User: The target is flagellar assembly factor FliW from an unclassified Ruminococcus: MIIKTRDFGEIEIDEKEIVTFKCPVLGFDEFTKYVVLIDESIGENFGWLQSTEESELCFTLANPKLIGDDYKPIINKDFLNAVGGSYDEMWLVAVINEDVSNSKVNLKSPIIINTKEKLGAQAISESPLPVRYQLFSGKESE

The starting binder is a nanobody: QVQLVESGGGLVQAGGSLRLSCAASGSDYRIAIAGWYRQAPGKQRELVAAIIFGTGTSYADSVKGRFTLSRDNAKNTVYLQMNSLKPEDTAVYYCNVNIDGNYWGQGTQVTVSS

Where does it sit?

Advisor: It covers a hydrophobic patch formed by target Phe46, Leu66, Val100, Leu135 and Phe136, with charged residues nearby. Numbering is sequential along each chain, not an antibody scheme. Binder Ile33 and Ile52 rest on both phenylalanines, while binder Tyr37, Ser58, Asn98, Gly101 and Asn102 supply hydrogen bonds. All structures and outcomes here are computed predictions, with no binding measured.

User: What does Gly56→Glu in CDR2 do?

Advisor: The predicted effect is strongly negative. Binder Gly56 only grazes target Val100, and with glutamate the model cannot place the nanobody reliably. The loop may need glycine's flexibility or small size.

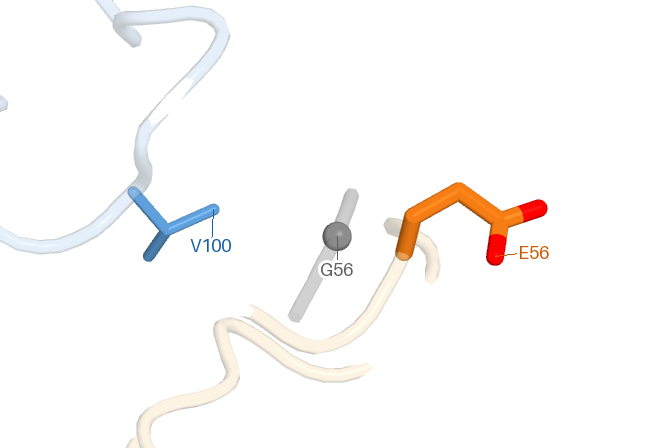
Gly56→Glu beside target Val100, with the old side chain gray, the new one orange and target residues blue. In every panel, a dashed line is a polar contact in that particular model; the text goes by what most predictions agree on, which may be fewer bonds.

User: And Asp28→Ser in CDR1 with Ile52→Ala in CDR2?

Advisor: This design is far less likely to bind, by the model. Binder Asp28 has no consistent partner, but Ile52 lies against target Phe46, Val100 and Phe136. No dependable complex emerges. Losing that hydrophobic bulk is a plausible cause, though the swaps are not separated.

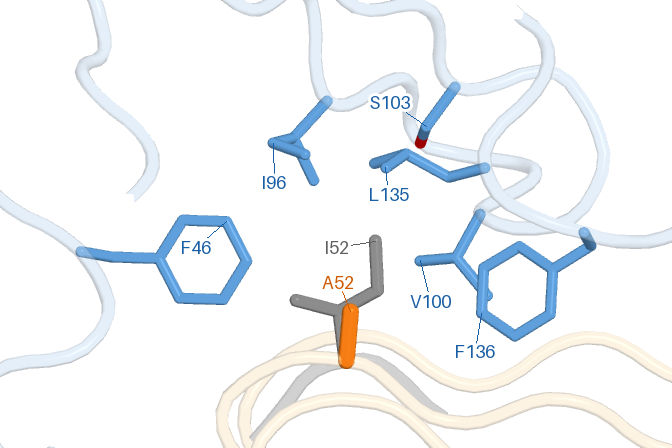
Ile52→Ala among target Phe46, Ile96, Val100 and Phe136.

User: What about Thr57→Tyr in CDR2 with Asn98→Asp in CDR3?

Advisor: The pair has a large negative predicted effect. Binder Thr57 skims target Val100, while Asn98 leans on target Leu66 and hydrogen-bonds to its backbone. The variant's placement is uncertain. Aspartate lacks asparagine's side-chain donor, which could cost that bond, but the bulky tyrosine may also matter.

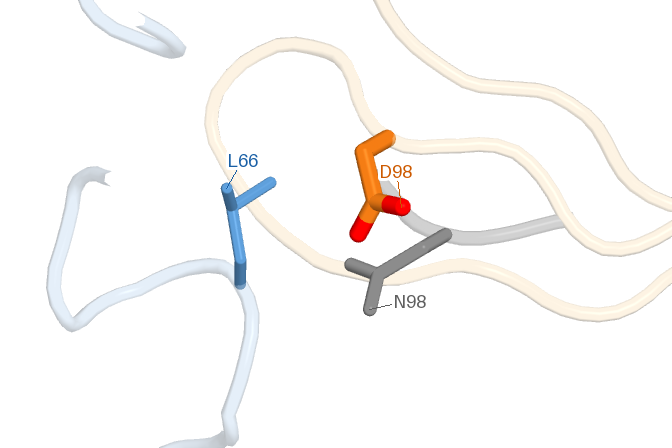
Asn98→Asp next to target Leu66.

User: How do Ile33→Tyr in CDR1 and Ile52→Phe fare?

Advisor: By the model, binding becomes much less likely. Both binder isoleucines meet target Phe46 and Phe136, with Ile33 also reaching target Leu135. With the rings in their place, no clear arrangement is found, perhaps because this patch has too little room.

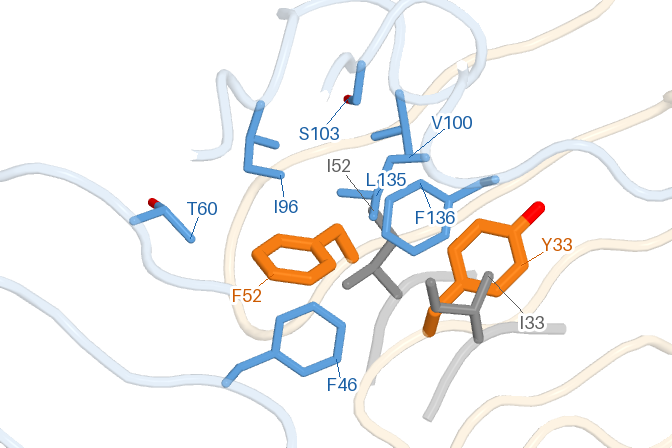
Ile52→Phe and Ile33→Tyr with target Phe46, Val100, Leu135 and Phe136.

User: What happens with Ser58→Tyr in CDR2?

Advisor: The predicted effect is positive, and this design becomes the baseline. Serine touches and hydrogen-bonds to target Asp99, whereas tyrosine drops the bond and lies across target Asp99 and Ser101. Elsewhere, binder Phe53 leaves target Ile42, and binder Asn98 loses its packing against target Leu66. Broader coverage of the target loop apparently outweighs those losses.

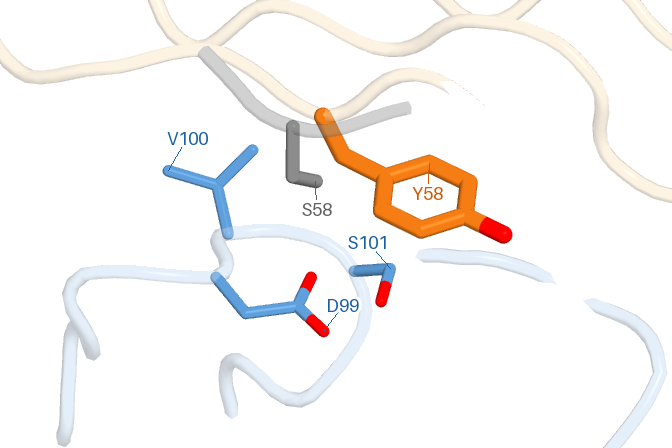
Ser58→Tyr alongside target Asp99, Val100 and Ser101.

User: And Gly54→Lys with Tyr58→Glu, both in CDR2?

Advisor: The model makes this design far less likely to bind than the baseline. Binder Gly54 only brushes target Ile42, while Tyr58 covers target Asp99 and Ser101. The variant finds no reliable position. Glutamate removes the ring and may repel target Asp99, although the lysine could share the blame.

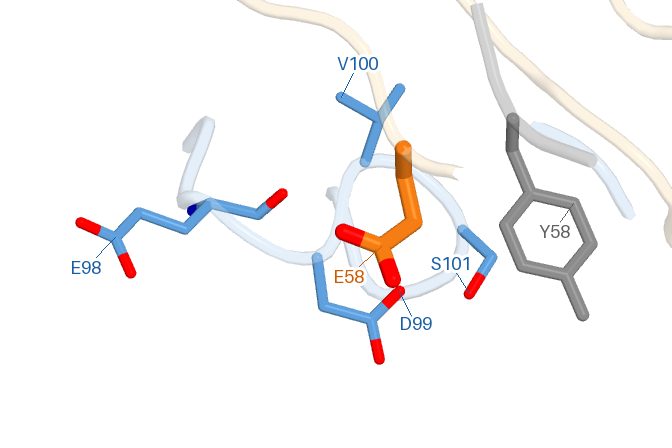
Tyr58→Glu near target Glu98, Asp99 and Ser101.

User: What about Tyr58→Trp with Ile99→Pro in CDR3?

Advisor: Their predicted effect is strongly negative. Tryptophan keeps tyrosine's partners. Binder Ile99 hardly reaches target Lys65 and Leu66, whereas proline contacts target Ile67, Tyr133 and Leu135, with a backbone hydrogen bond to Tyr133. However, target Lys65 loses both its packing with binder Tyr29 and its backbone bond to binder Gly101. Proline may reshape CDR3 at a cost its new contacts cannot repay.

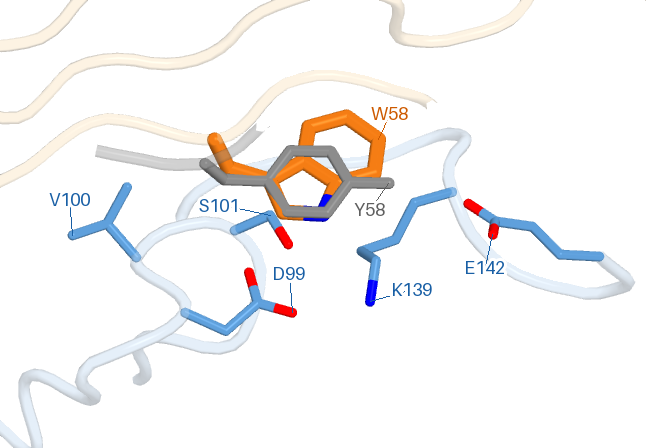
Tyr58→Trp with target Asp99, Ser101 and Lys139.

User: How about Tyr29→Lys in CDR1 with Asp100→Gly in CDR3?

Advisor: This design is less likely to bind, by the model. Binder position 29 trades packing against target Lys65 for a salt bridge with target Glu44, and binder position 100 stays peripheral. Binder Ile33 and Asn98 gain contact with target Leu66, as does binder Thr55 with target Ile96. These gains do not explain the decline, which might reflect a positive charge near target Lys65 or a looser CDR3.

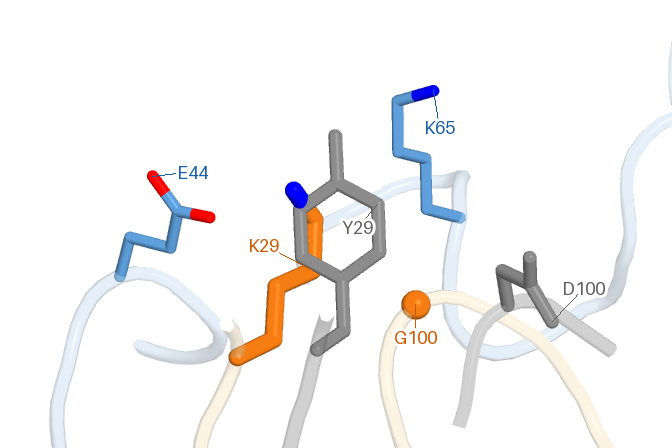
Tyr29→Lys and Asp100→Gly with target Glu44 and Lys65.

User: What do Gly56→Trp and Ile99→Tyr do?

Advisor: They make binding much less likely in the model. Both original residues make only glancing contact, Gly56 with target Val100 and Ile99 with target Lys65 and Leu66. The large rings yield no trustworthy complex, which fits a need for glycine at binder position 56 without isolating it.

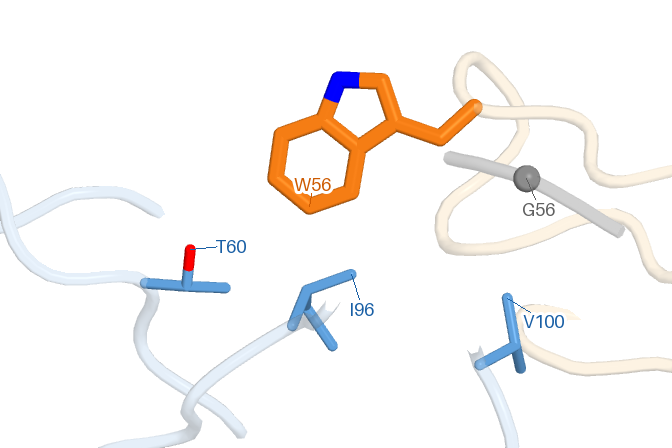
Gly56→Trp near target Thr60, Ile96 and Val100.

User: And Tyr29→Asp with Thr55→Lys in CDR2?

Advisor: Together they have a positive predicted effect, and both join Tyr58 in the baseline. Binder Asp29 replaces packing against target Lys65 with a salt bridge, despite the like charge of nearby target Glu44. Where Thr55 scarcely meets target Ile96, Lys55 rests on target Phe46 and Ile96, probably using its long hydrocarbon stem. Either swap, or both, could be responsible.

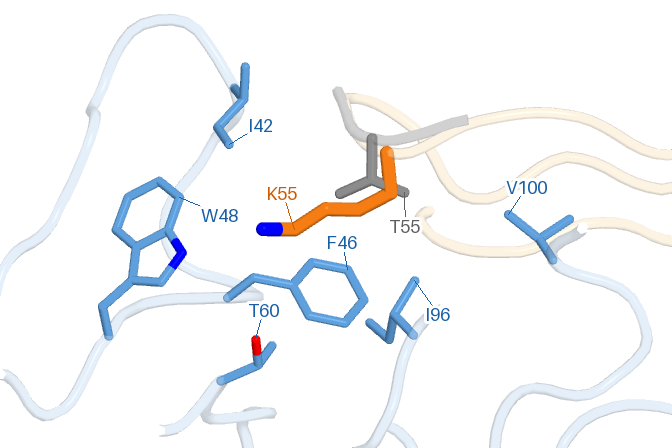
Thr55→Lys among target Ile42, Phe46, Trp48 and Ile96.

User: What does Gly56→Lys do on its own?

Advisor: The predicted effect is negative, by a wide margin. In place of glycine's faint contact with target Val100, lysine forms a salt bridge with target Glu98, yet binder Gly101 loses its backbone bond to target Lys65. Since either charge fares badly here, the loop's shape probably matters more than charge pairing.

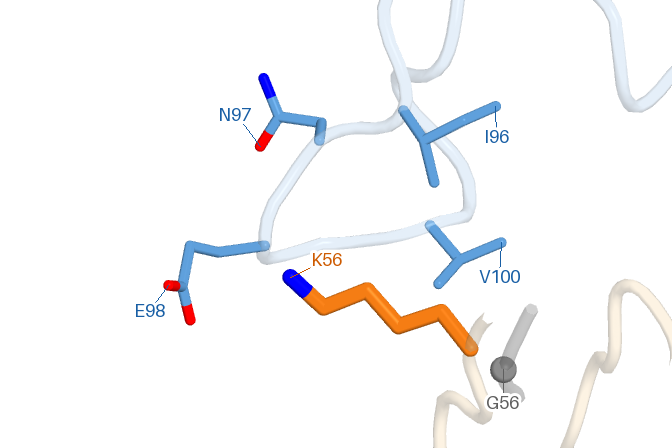
Gly56→Lys beside target Ile96, Glu98 and Val100.

User: How do Asn98→His and Asn102→Ile in CDR3 fare?

Advisor: The design is more likely to bind, by the model, so the baseline takes both. Histidine preserves asparagine's packing against target Leu66 and the hydrogen bond to its backbone. Binder Asn102 by now only skims target Leu66 and Ile67, whereas isoleucine settles against Ile67. Binder Ala32 also gains contact with target Leu66. Better cover for these nonpolar helix residues may explain the pair's advantage.

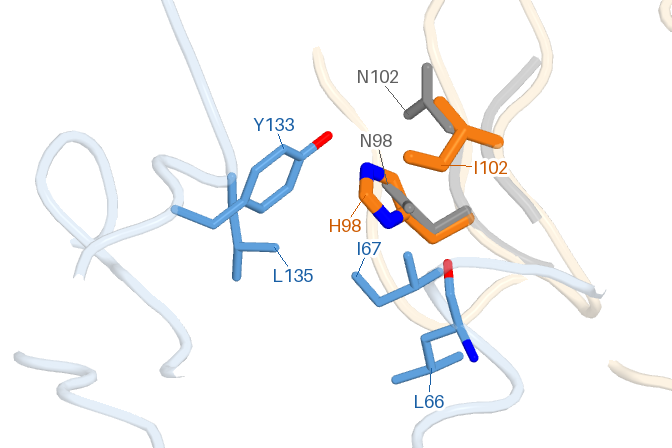
Asn102→Ile and Asn98→His with target Leu66, Ile67, Tyr133 and Leu135.

User: What about Ile52→Pro with Gly101→Ile in CDR3?

Advisor: A strongly negative effect is predicted. In the baseline, binder Ile52 nestles among target Phe46, Ile96, Val100 and Phe136, and binder Gly101 bonds backbone to backbone with target Lys65. The variant cannot be placed with confidence. Proline may distort the hydrophobic contact, and isoleucine may disfavor the backbone shape that glycine allows.

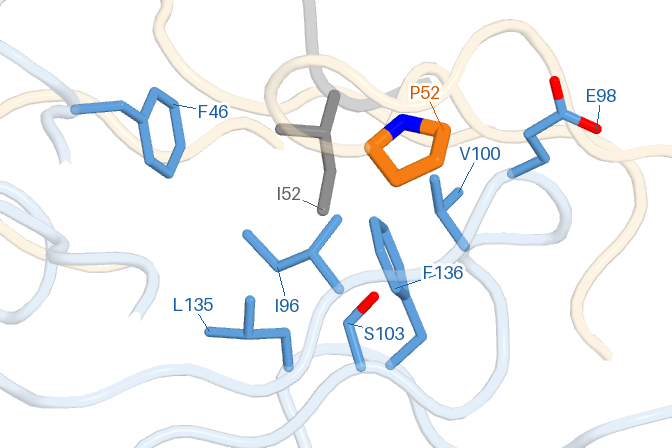
Ile52→Pro, overlaid on the earlier design's pose, with target Phe46, Ile96, Val100 and Phe136.

User: And Thr57→Tyr with Ile102→Phe?

Advisor: Binding is far less likely, according to the model. Binder Thr57 lightly touches target Glu98, Asp99 and Val100, and binder Ile102 sits against target Ile67. No convincing arrangement remains after the swaps. Either ring could crowd its surroundings, and although Tyr57 appears in an earlier poor design, it is not isolated there either.

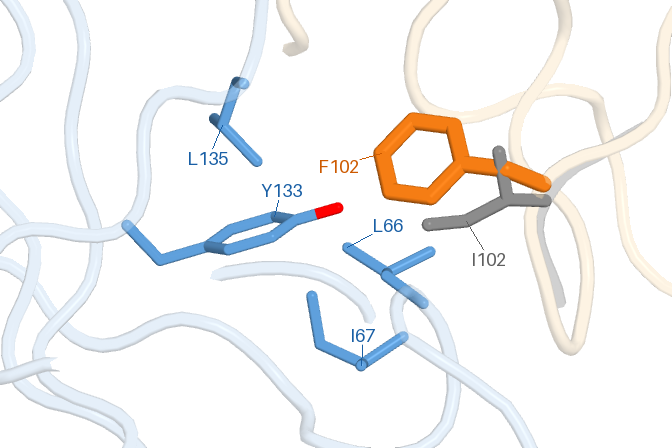
Ile102→Phe, superimposed on the earlier design's pose, with target Leu66, Ile67 and Tyr133.

User: What happens with Ile33→Leu and, in CDR2, Ala50→Pro?

Advisor: The predicted effect is large and negative. Leucine keeps target Leu135 and Phe136 but loses Phe46. Proline adds target Val100 and Ser101 to alanine's contact with Phe136, while binder Tyr58 loses target Ser101. Binder Arg30 gains a hydrogen bond to the backbone of target Ser41, and binder Asp29 is no longer close to target Glu44. The interface seems to shift, perhaps giving up central fit for gains at its edge.

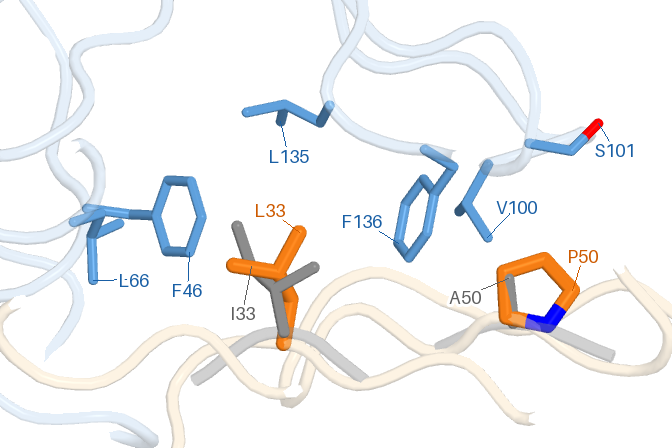
Ile33→Leu and Ala50→Pro with target Phe46, Val100, Ser101, Leu135 and Phe136.

User: Which design is best overall?

Advisor: The one carrying Tyr29→Asp, Thr55→Lys, Ser58→Tyr, Asn98→His and Asn102→Ile. By the model, it is far more likely to bind than the starting nanobody, and its interface is confidently predicted.

Its sequence is: QVQLVESGGGLVQAGGSLRLSCAASGSDDRIAIAGWYRQAPGKQRELVAAIIFGKGTYYADSVKGRFTLSRDNAKNTVYLQMNSLKPEDTAVYYCNVHIDGIYWGQGTQVTVSS

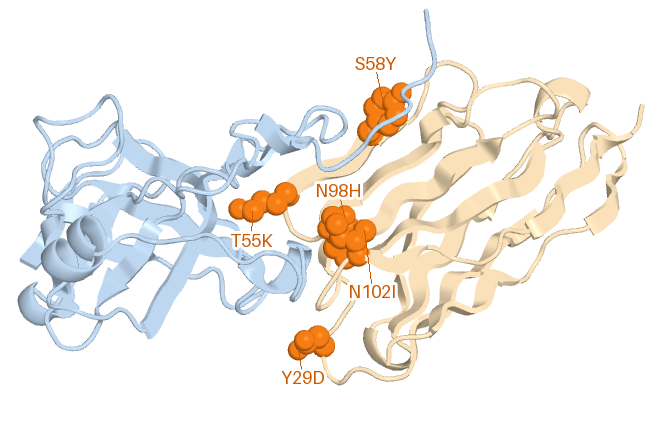
The whole final complex, with the target pale blue, the binder pale orange and side chains that differ from the start as orange spheres.

User: So what does this target want from a binder?

Advisor: The predictions favor a closely fitted hydrophobic center. Binder Ile33 and Ile52 cover target Phe46 and Phe136, supported by small Ala50 and the long side chain of Lys55. From the framework, Leu47 adds packing and Tyr37 hydrogen-bonds to the backbone of target Ser137. Tyrosine at binder position 58, lying over target Asp99, Ser101 and Lys139, is the only gain traced to a single swap.

Along the target helix, they favor an acidic binder residue 29 facing target Lys65, a hydrogen-bonding residue such as His98 at target Leu66, and an aliphatic one such as Ile102 at target Ile67. Binder Gly101 keeps the backbone bond to target Lys65.

They argue most directly against replacing binder Gly56. Paired swaps also suggest avoiding changes to binder Ile33, Ile52 or Gly101, acids at 58 or 98, tyrosine at 57, and prolines in the contacting loops. A new salt bridge or extra packing does not ensure better predicted binding, especially when existing contacts with target Lys65 or Phe46 are lost.